The target is the endoribonuclease YbeY from Chloroflexota: MLECELSVQIDQPFQGCVDGEWLRRVVEETLAREGVSSRVELGLVITDTETIRQLNKSYRGRDEATDVLSFALLEDLEPTPFINPPDGVLHLGEVILCYPQASLQAEEHHHPIERELALLVIHGVLHLLGHDDEEPEAEAKMRAREERILGELKYDRLL

The starting design is a minibinder of 65 residues: GIEDLDLSDEKDQERAVEILKEMGAKPEDLAILENMHEENEGKSSRAAEILIRIVARRAEARLAQ

In silico complex, binder last:
């Protein structure tokens, strides 16, 4: 049975703009659809453009803002982290979102900010689970997963 | 431990880096933190706070092996 400990940190300027319970459901649906059945822990941070730019520069060497960054804890661990976590809890890492960029993208795509945030959270969590989008084929697979998960969230909301 | 620190504070961010060294954090992780500290001219930042927590979690995971 999936049991998720999600830490959501919303930086001050955005506290009235983000539905943390919605994002929790997005994370849980993503983990469930990806077959995660253990106890998991991860963090989600909603922050500003300058903060994510500094992180992107430090982590990726790219001095520019981006919409989402993922810091996987498992990248330094041996190949079977999901099967037998040391403390009975799978520590996935952190997903960092840039709210101003998400807001701009929601406007450009003509859909609600909640949908854009959900898409970015799904994207970030898939990266924590080891999916990548560096090649066109991998990118297409990742987008297909994102669309399926987002579709499940819309169905669940109707019921 | 790091959990006792106020990471929005400059001195506590510096103390956190010292604790991470004592915990055996990877040299590449420490280098990233030190570089960010220099670019911020020794001042605290939210980015540094986030990164310190990530590095701490990585170091703890390695110790638990």
């Amino acid at each position: 049975m999936l049991e998720c400990e999600l830490s959501v940190q919303i930086d001050q300027p955005f506290q009235g703009c983000v539905d943390g319970e919605w994002l929790r459901r997005v994370v849980e649906e993503t983990l469930a659809r990806e077959g995660v059945s253990s106890r998991v822990e991860l963090g989600l941070v909603i922050t500003d453009t300058e903060t994510i730019r500094q992180l992107n520069k430090s982590y990726r060497g790219r001095d520019e803002a981006t919409d989402v960054l993922s810091f996987a804890l498992l990248e330094d661990l041996e190949p079977t982290p999901f099967i037998n976590p040391p403390d009975g809890v799978l520590h996935l890492g952190e997903v960092i979102l840039c709210y101003p960029q998400a807001s701009l993208q929601a406007e450009e795509h003509h859909h609600p900010i909640e949908r854009e945030l959900a898409l970015l959270v799904i994207h970030g969590v898939l990266h924590l689970l080891g999916h990548d989008d560096e090649e066109p084929e991998a990118e297409a697979k990742m987008r297909a997963r994102e669309e399926r998960i987002l579709g499940e969230l819309k169905y669940d909301r109707l019921l | 431990g790091i959990e006792d620190l106020d990471l929005s504070d400059e001195k506590d961010q510096e103390r956190a880096v010292e604790i991470l060294k004592e915990m055996g954090a990877k040299p590449e992780d420490l280098a990233i933190l030190e570089n960010m500290h220099e670019e911020n001219e020794g001042k605290s930042s939210r980015a540094a706070e986030i990164l310190i927590r990530i590095v701490a979690r990585r170091a703890e995971a390695r110790l638990a092996q």

The site on the target combines a helix (E50 to Y59), strands bearing Q9, E41, V45, F71 and E94, and loops bearing D11 and L73. The binder rests its second helix against the target helix and lays its third across the strands. Every structure and outcome here is a computational prediction, untested by experiment. Each design is made from, and compared with, the best so far, called the incumbent. Residues belong to the binder unless marked as the target's.

The first design combines E39F and I50Q. In the second helix, E39 forms a salt bridge with target K57; in the third, I50 lies against target V45 and L55. The pair is predicted to be a heavy loser for binding. F39 touches target K57 without pairing its charge, and Q50 only grazes its neighbors. Losing either the ion pair or the hydrophobic packing could be responsible.

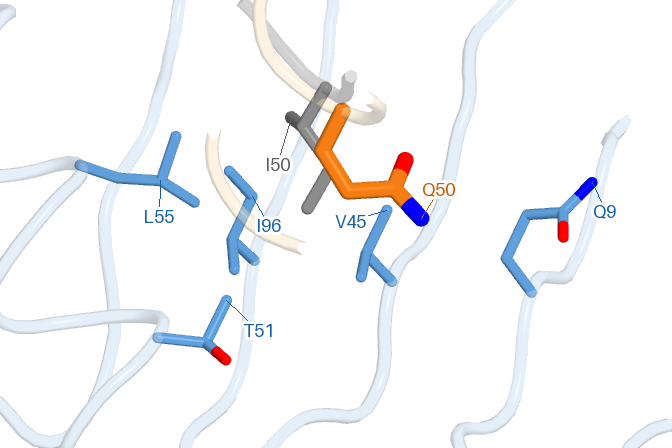
I50Q beside target Q9, V45 and L55, with the old side chain gray, the new one orange and target residues blue. These views use one predicted model apiece and draw its polar contacts as dashes; the text counts only contacts that most of the models share.

L51D and R58M alter the third helix, where L51 brushes target L55 and F71, and R58 leans on target L73. Their computed effect on binding is strongly detrimental. M58 keeps its neighbor, while D51 hydrogen bonds to target Y59. That bond may not repay the cost of placing a carboxylate beside a nonpolar patch.

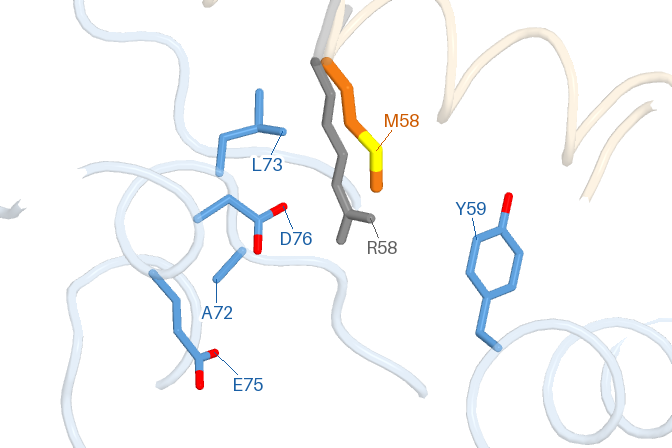
R58M with target A72, L73 and E75.

G1S changes the amino terminus and V55L the third helix, at positions that make no lasting contact with the target. Predicted affinity turns out essentially unchanged. Neither new side chain engages the target, which probably explains the indifference, and the starting design remains the incumbent.

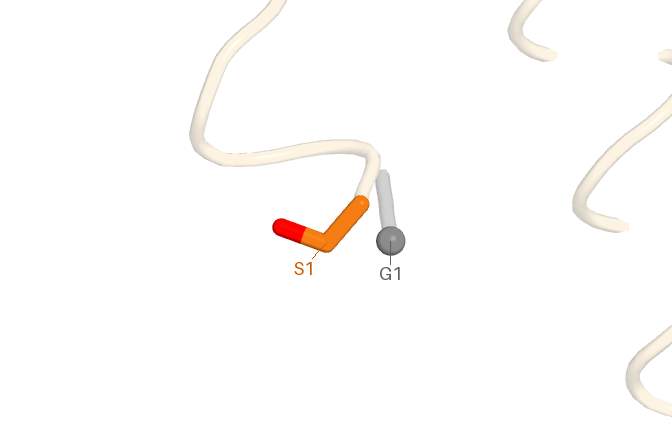
G1S, with no target residue near enough to draw.

Next come R46E and A47R in the third helix. R46 hydrogen bonds to target Q9, pairs with target D11 and touches target T51, while A47 nestles against target Q54 and L55. With these substitutions, modelled binding gets much worse. E46 puts a negative charge beside target D11, R47 reaches target E50 and T51, and I50 leaves target L55. Repulsion and added bulk are both plausible causes.

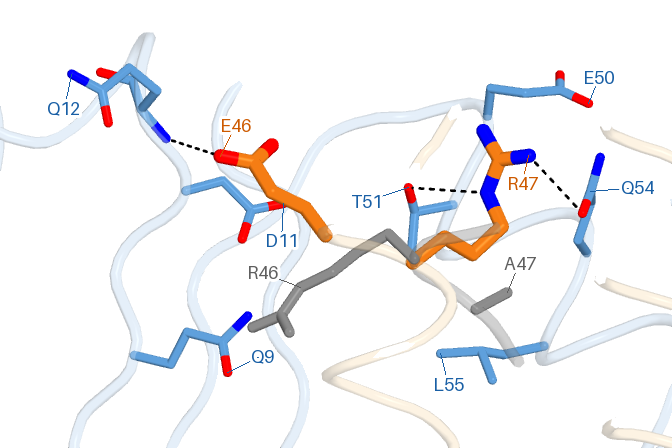
R46E and A47R among target Q9, D11, E50, T51 and L55.

Consider E39W and I54F, which replace the partner of target K57 and a third-helix isoleucine lying on target F71 and E94. Relative to the incumbent, expected affinity is neither raised nor lowered. The binder shifts: F54 meets target Y59, F71 and L73, W39 skims the target helix, and R57 loses its salt bridge to target E94. New packing may offset lost ion pairs. Neither substitution is kept.

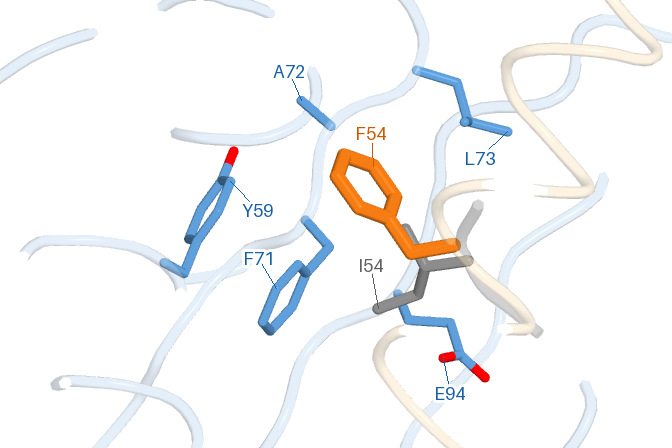
I54F with target Y59, F71, L73 and E94.

R46Y and R53A remove the arginine paired with target D11 and another, further along the third helix, that just reaches target Q9. This design ranks as a loser for predicted binding, by a wide margin. Y46 hydrogen bonds to target Q9 and D11 but offers no charge, and A53 is out of contact. Hydrogen bonds alone may be insufficient at position 46, although R53A could share the blame.

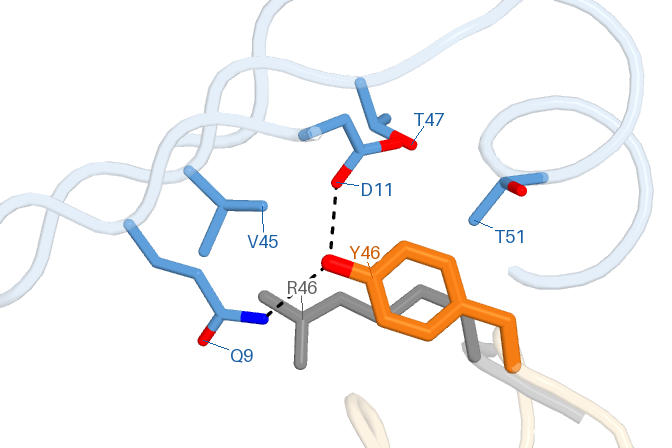
R46Y with target Q9, D11 and T51.

A47L enlarges the alanine facing target Q54 and L55, while R57K shortens a third-helix residue that bridges target E41 and E94. The modelled effect on binding is severely unfavorable. L47 and K57 largely retain those partners, so their own contacts explain little. Elsewhere, M36 leaves target Q54 and R46 leaves target T51, suggesting a disturbed fit.

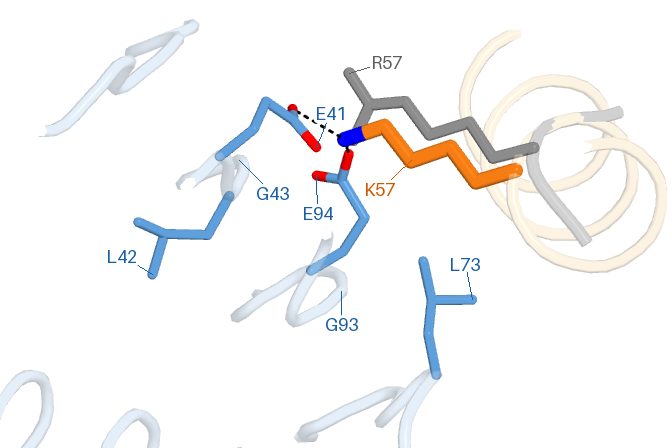
R57K with target E41, L73 and E94.

L51V and R58L revisit the leucine near target L55 and F71 and the arginine on target L73. Computed affinity comes out about the same, and the incumbent stands. V51 rests on target Y59, and L58 preserves the contact with target L73. In this background, nonpolar side chains seem adequate at both positions.

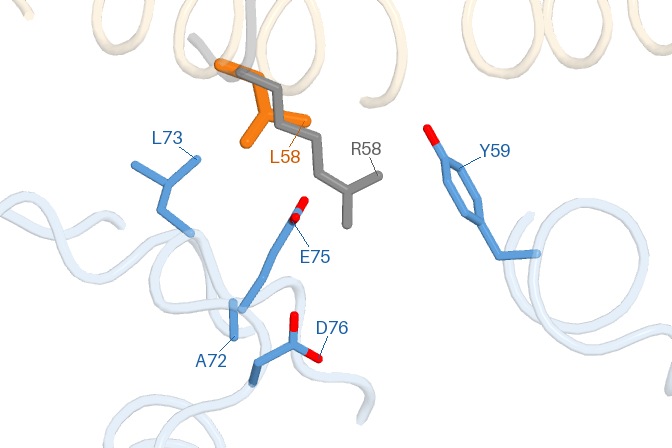
R58L with target Y59, A72 and L73.

R46K and I50F change the residues facing target Q9 and D11, and target V45 and L55, respectively. For this pair, predicted binding gets far worse. K46 forms salt bridges with target D11 and D48 but gives up target Q9 and T51. F50 trades target V45 for target F71, E94 and I96. Conserving charge and hydrophobicity is apparently not enough when shape changes.

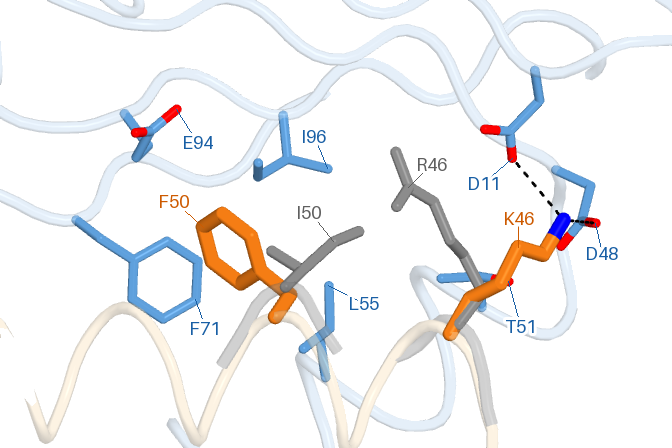
I50F and R46K among target D11, D48, L55, F71 and I96.

Take M36I and A61Y. M36, in the second helix, touches target Q54, whereas A61, late in the third, has no regular partner. Expected affinity is raised, and this design becomes the incumbent. I36 settles on target S58, Y61 covers target L73 and L74, and E39 adds a salt bridge to target R53, though it also nears the like charge of target E50. An aromatic ring suits those loop leucines, but either substitution may supply the gain.

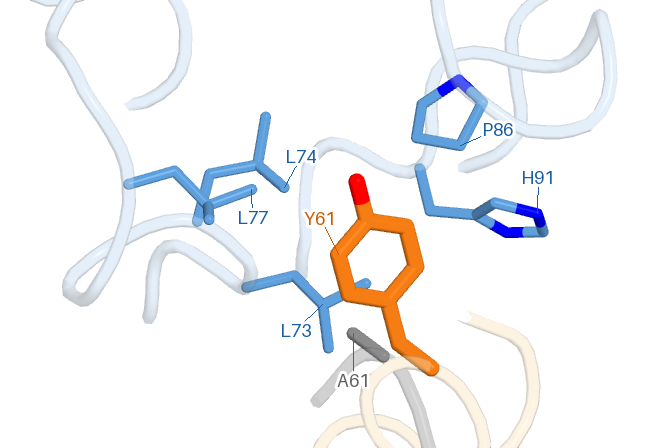
A61Y with target L73, L74 and P86.

On this new background, N35M replaces a second-helix residue that brushes target S58, and A47L the alanine against target Q54 and L55. The prediction makes this pair a loser for binding. M35 remains peripheral and L47 adds target T51, but I36 parts from target S58 and E39 from target R53. Bulk at position 47 may unsettle the neighboring helix.

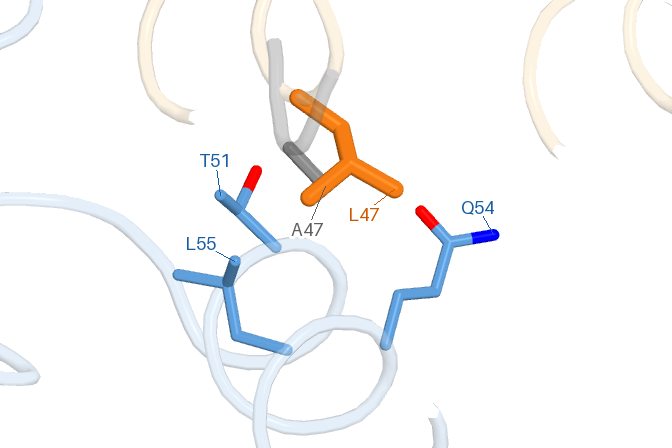
A47L with target T51, Q54 and L55.

E39D shortens the acid now paired with target R53 and K57, and R46F replaces the partner of target Q9 and D11. The effect on predicted binding is highly detrimental. D39 reaches only target K57, while F46 lies on target Q9 and V45 without polar bonds. Lost charge pairing at either position is a likely cause.

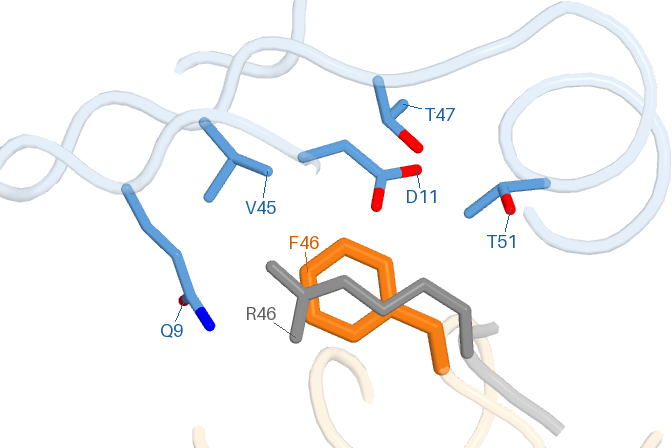
R46F with target Q9, D11 and V45.

I36W and R58K follow. In the incumbent, I36 touches target S58, while R58 lies on target L73, hydrogen bonds to the backbone of target A72 and pairs with target E75. Modelled affinity turns out much lower. K58 keeps only the leucine contact, W36 moves onto target Q54, and E39 loses target R53. Lysine may lack the necessary bonding geometry, or tryptophan may be too large.

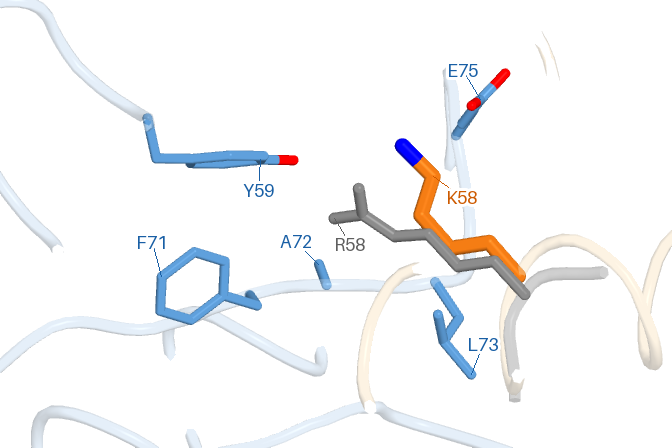
R58K with target A72, L73 and E75.

L51M changes a leucine now resting on target F71, and Q65K the terminal residue, which grazes target P86. Here computed binding stays about where it was, so neither is carried forward. M51 touches target L55 and F71, while K65 finds no stable partner. Position 51 again appears tolerant of a nonpolar replacement.

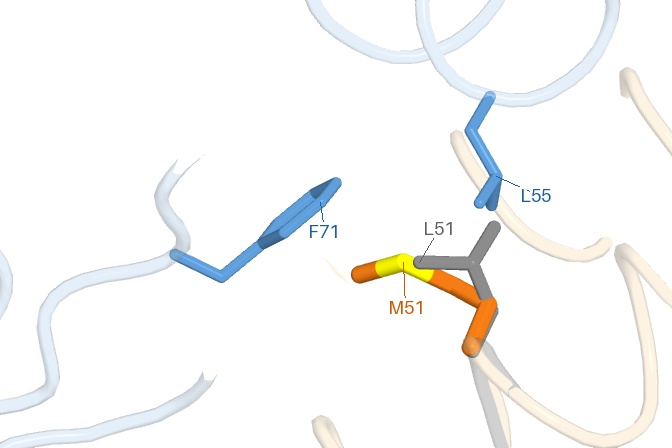
L51M with target L55 and F71.

Consider E39S and R57K, which alter the partners of target R53 and K57, and of target E41 and E94, respectively. Predicted affinity is lowered relative to the incumbent. S39 loses touch with the target, whereas the binder's K57 maintains its salt bridges. The contacts point toward E39S, although a cost from the lysine cannot be excluded.

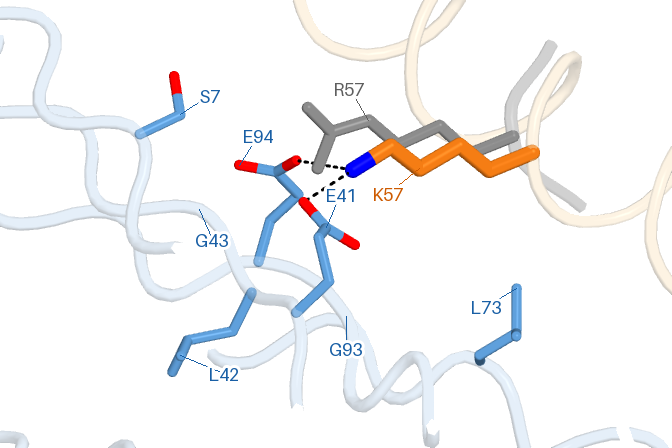
R57K with target E41 and E94.

R46H and R58L replace the arginines held by target Q9 and D11 and by target A72, L73 and E75. The combination counts as a major loser for modelled binding. H46 hydrogen bonds to target D11 without a salt bridge, L58 disengages, and Y61 loses target L74. Because R58L was tolerated earlier, suspicion falls on histidine, but R58 has more contacts to lose in this incumbent.

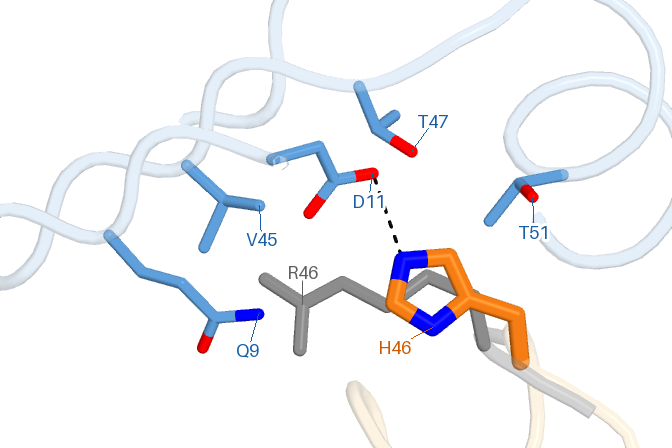
R46H with target Q9, D11 and T51.

N40L replaces a second-helix asparagine hydrogen bonded to target Q54, and R53N the arginine that skims target Q9. The expected effect on binding is sharply unfavorable. L40 touches target Q54 without the bond, N53 has no steady partner, and E39 loses target R53. The polar network along the target helix may be weakened, or the binder's R53 may matter more than its contacts suggest.

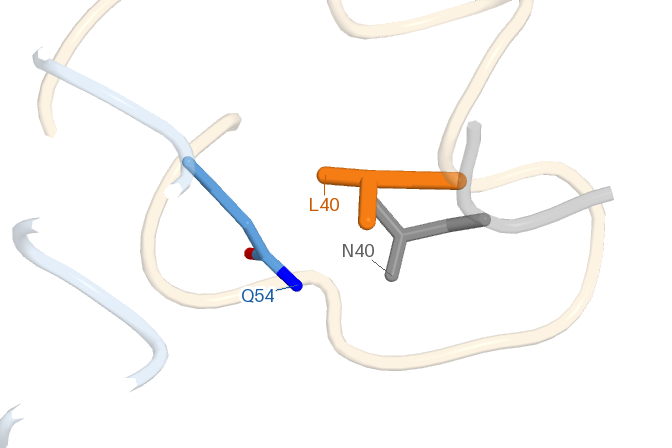
N40L with target Q54.

E28K and I32Q both lie in the second helix, where E28 has no persistent contact and I32 rests against target S58 and Y59. Predicted affinity turns out higher, and both substitutions enter the incumbent. Q32 preserves the packing and adds a backbone hydrogen bond with target S58, while K28 just reaches target E75. The new bond may help, as may reversing a charge near that acid; their contributions are not separated.

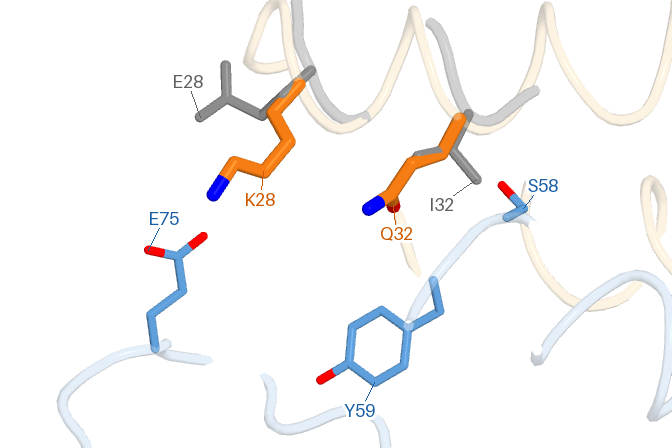
I32Q and E28K with target S58, Y59 and E75.

I36F and Q65Y put aromatic rings in place of the residues beside target S58 and P86. When it comes to this pair, computed binding gets much worse. Y65 lies on target P85 and P86, and F36 spans target Q54 and S58, but Q32 loses its backbone hydrogen bond and E39 its bridge to target R53. As with tryptophan, a large ring at position 36 may disrupt neighboring polar contacts.

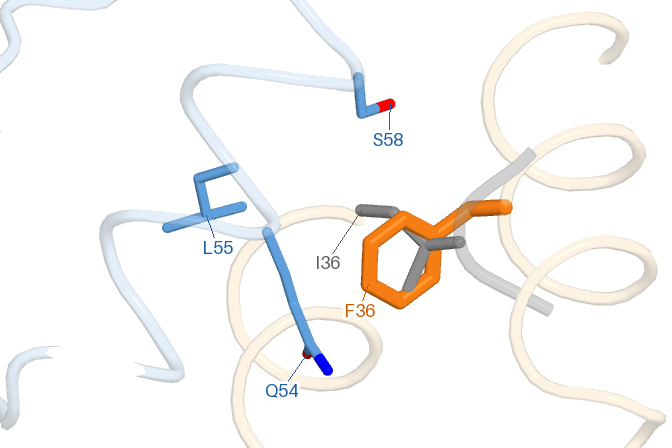
I36F with target Q54, L55 and S58.

The best design overall carries E28K, I32Q, M36I and A61Y, and is predicted to bind far better than the start, with a confidently modelled interface: GIEDLDLSDEKDQERAVEILKEMGAKPKDLAQLENIHEENEGKSSRAAEILIRIVARRAEYRLAQ

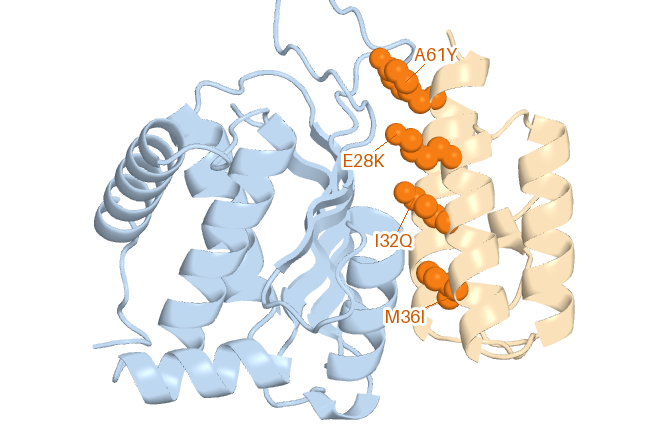
The final complex, with the target pale blue, the binder pale orange and side chains that differ from the start as orange spheres.

Against this target, the predictions favor a third helix with a nonpolar center flanked by arginines. The center uses a small A47 against the target helix, I50 on target V45 and L55, and hydrophobic residues at 51 and 54, where there is some latitude, near target F71. At one end, R46 engages target Q9 and D11; every design replacing it fares far worse, though always alongside another substitution. At the other, R57 pairs with target E41, R58 bonds to the backbone of target A72, and Y61 covers target L73, L74 and P86.

Along the second helix, the predictions favor Q32 and a compact I36 at target S58, N40 at target Q54, and a glutamate at 39 long enough to reach target R53 and K57, perhaps helped by K28 near target E75. With the caution that substitutions were tested in pairs, they disfavor large rings at 36, bulk at 47, polar or aromatic residues at 50, an acid at 51, and removal of the binder's R46 or R53.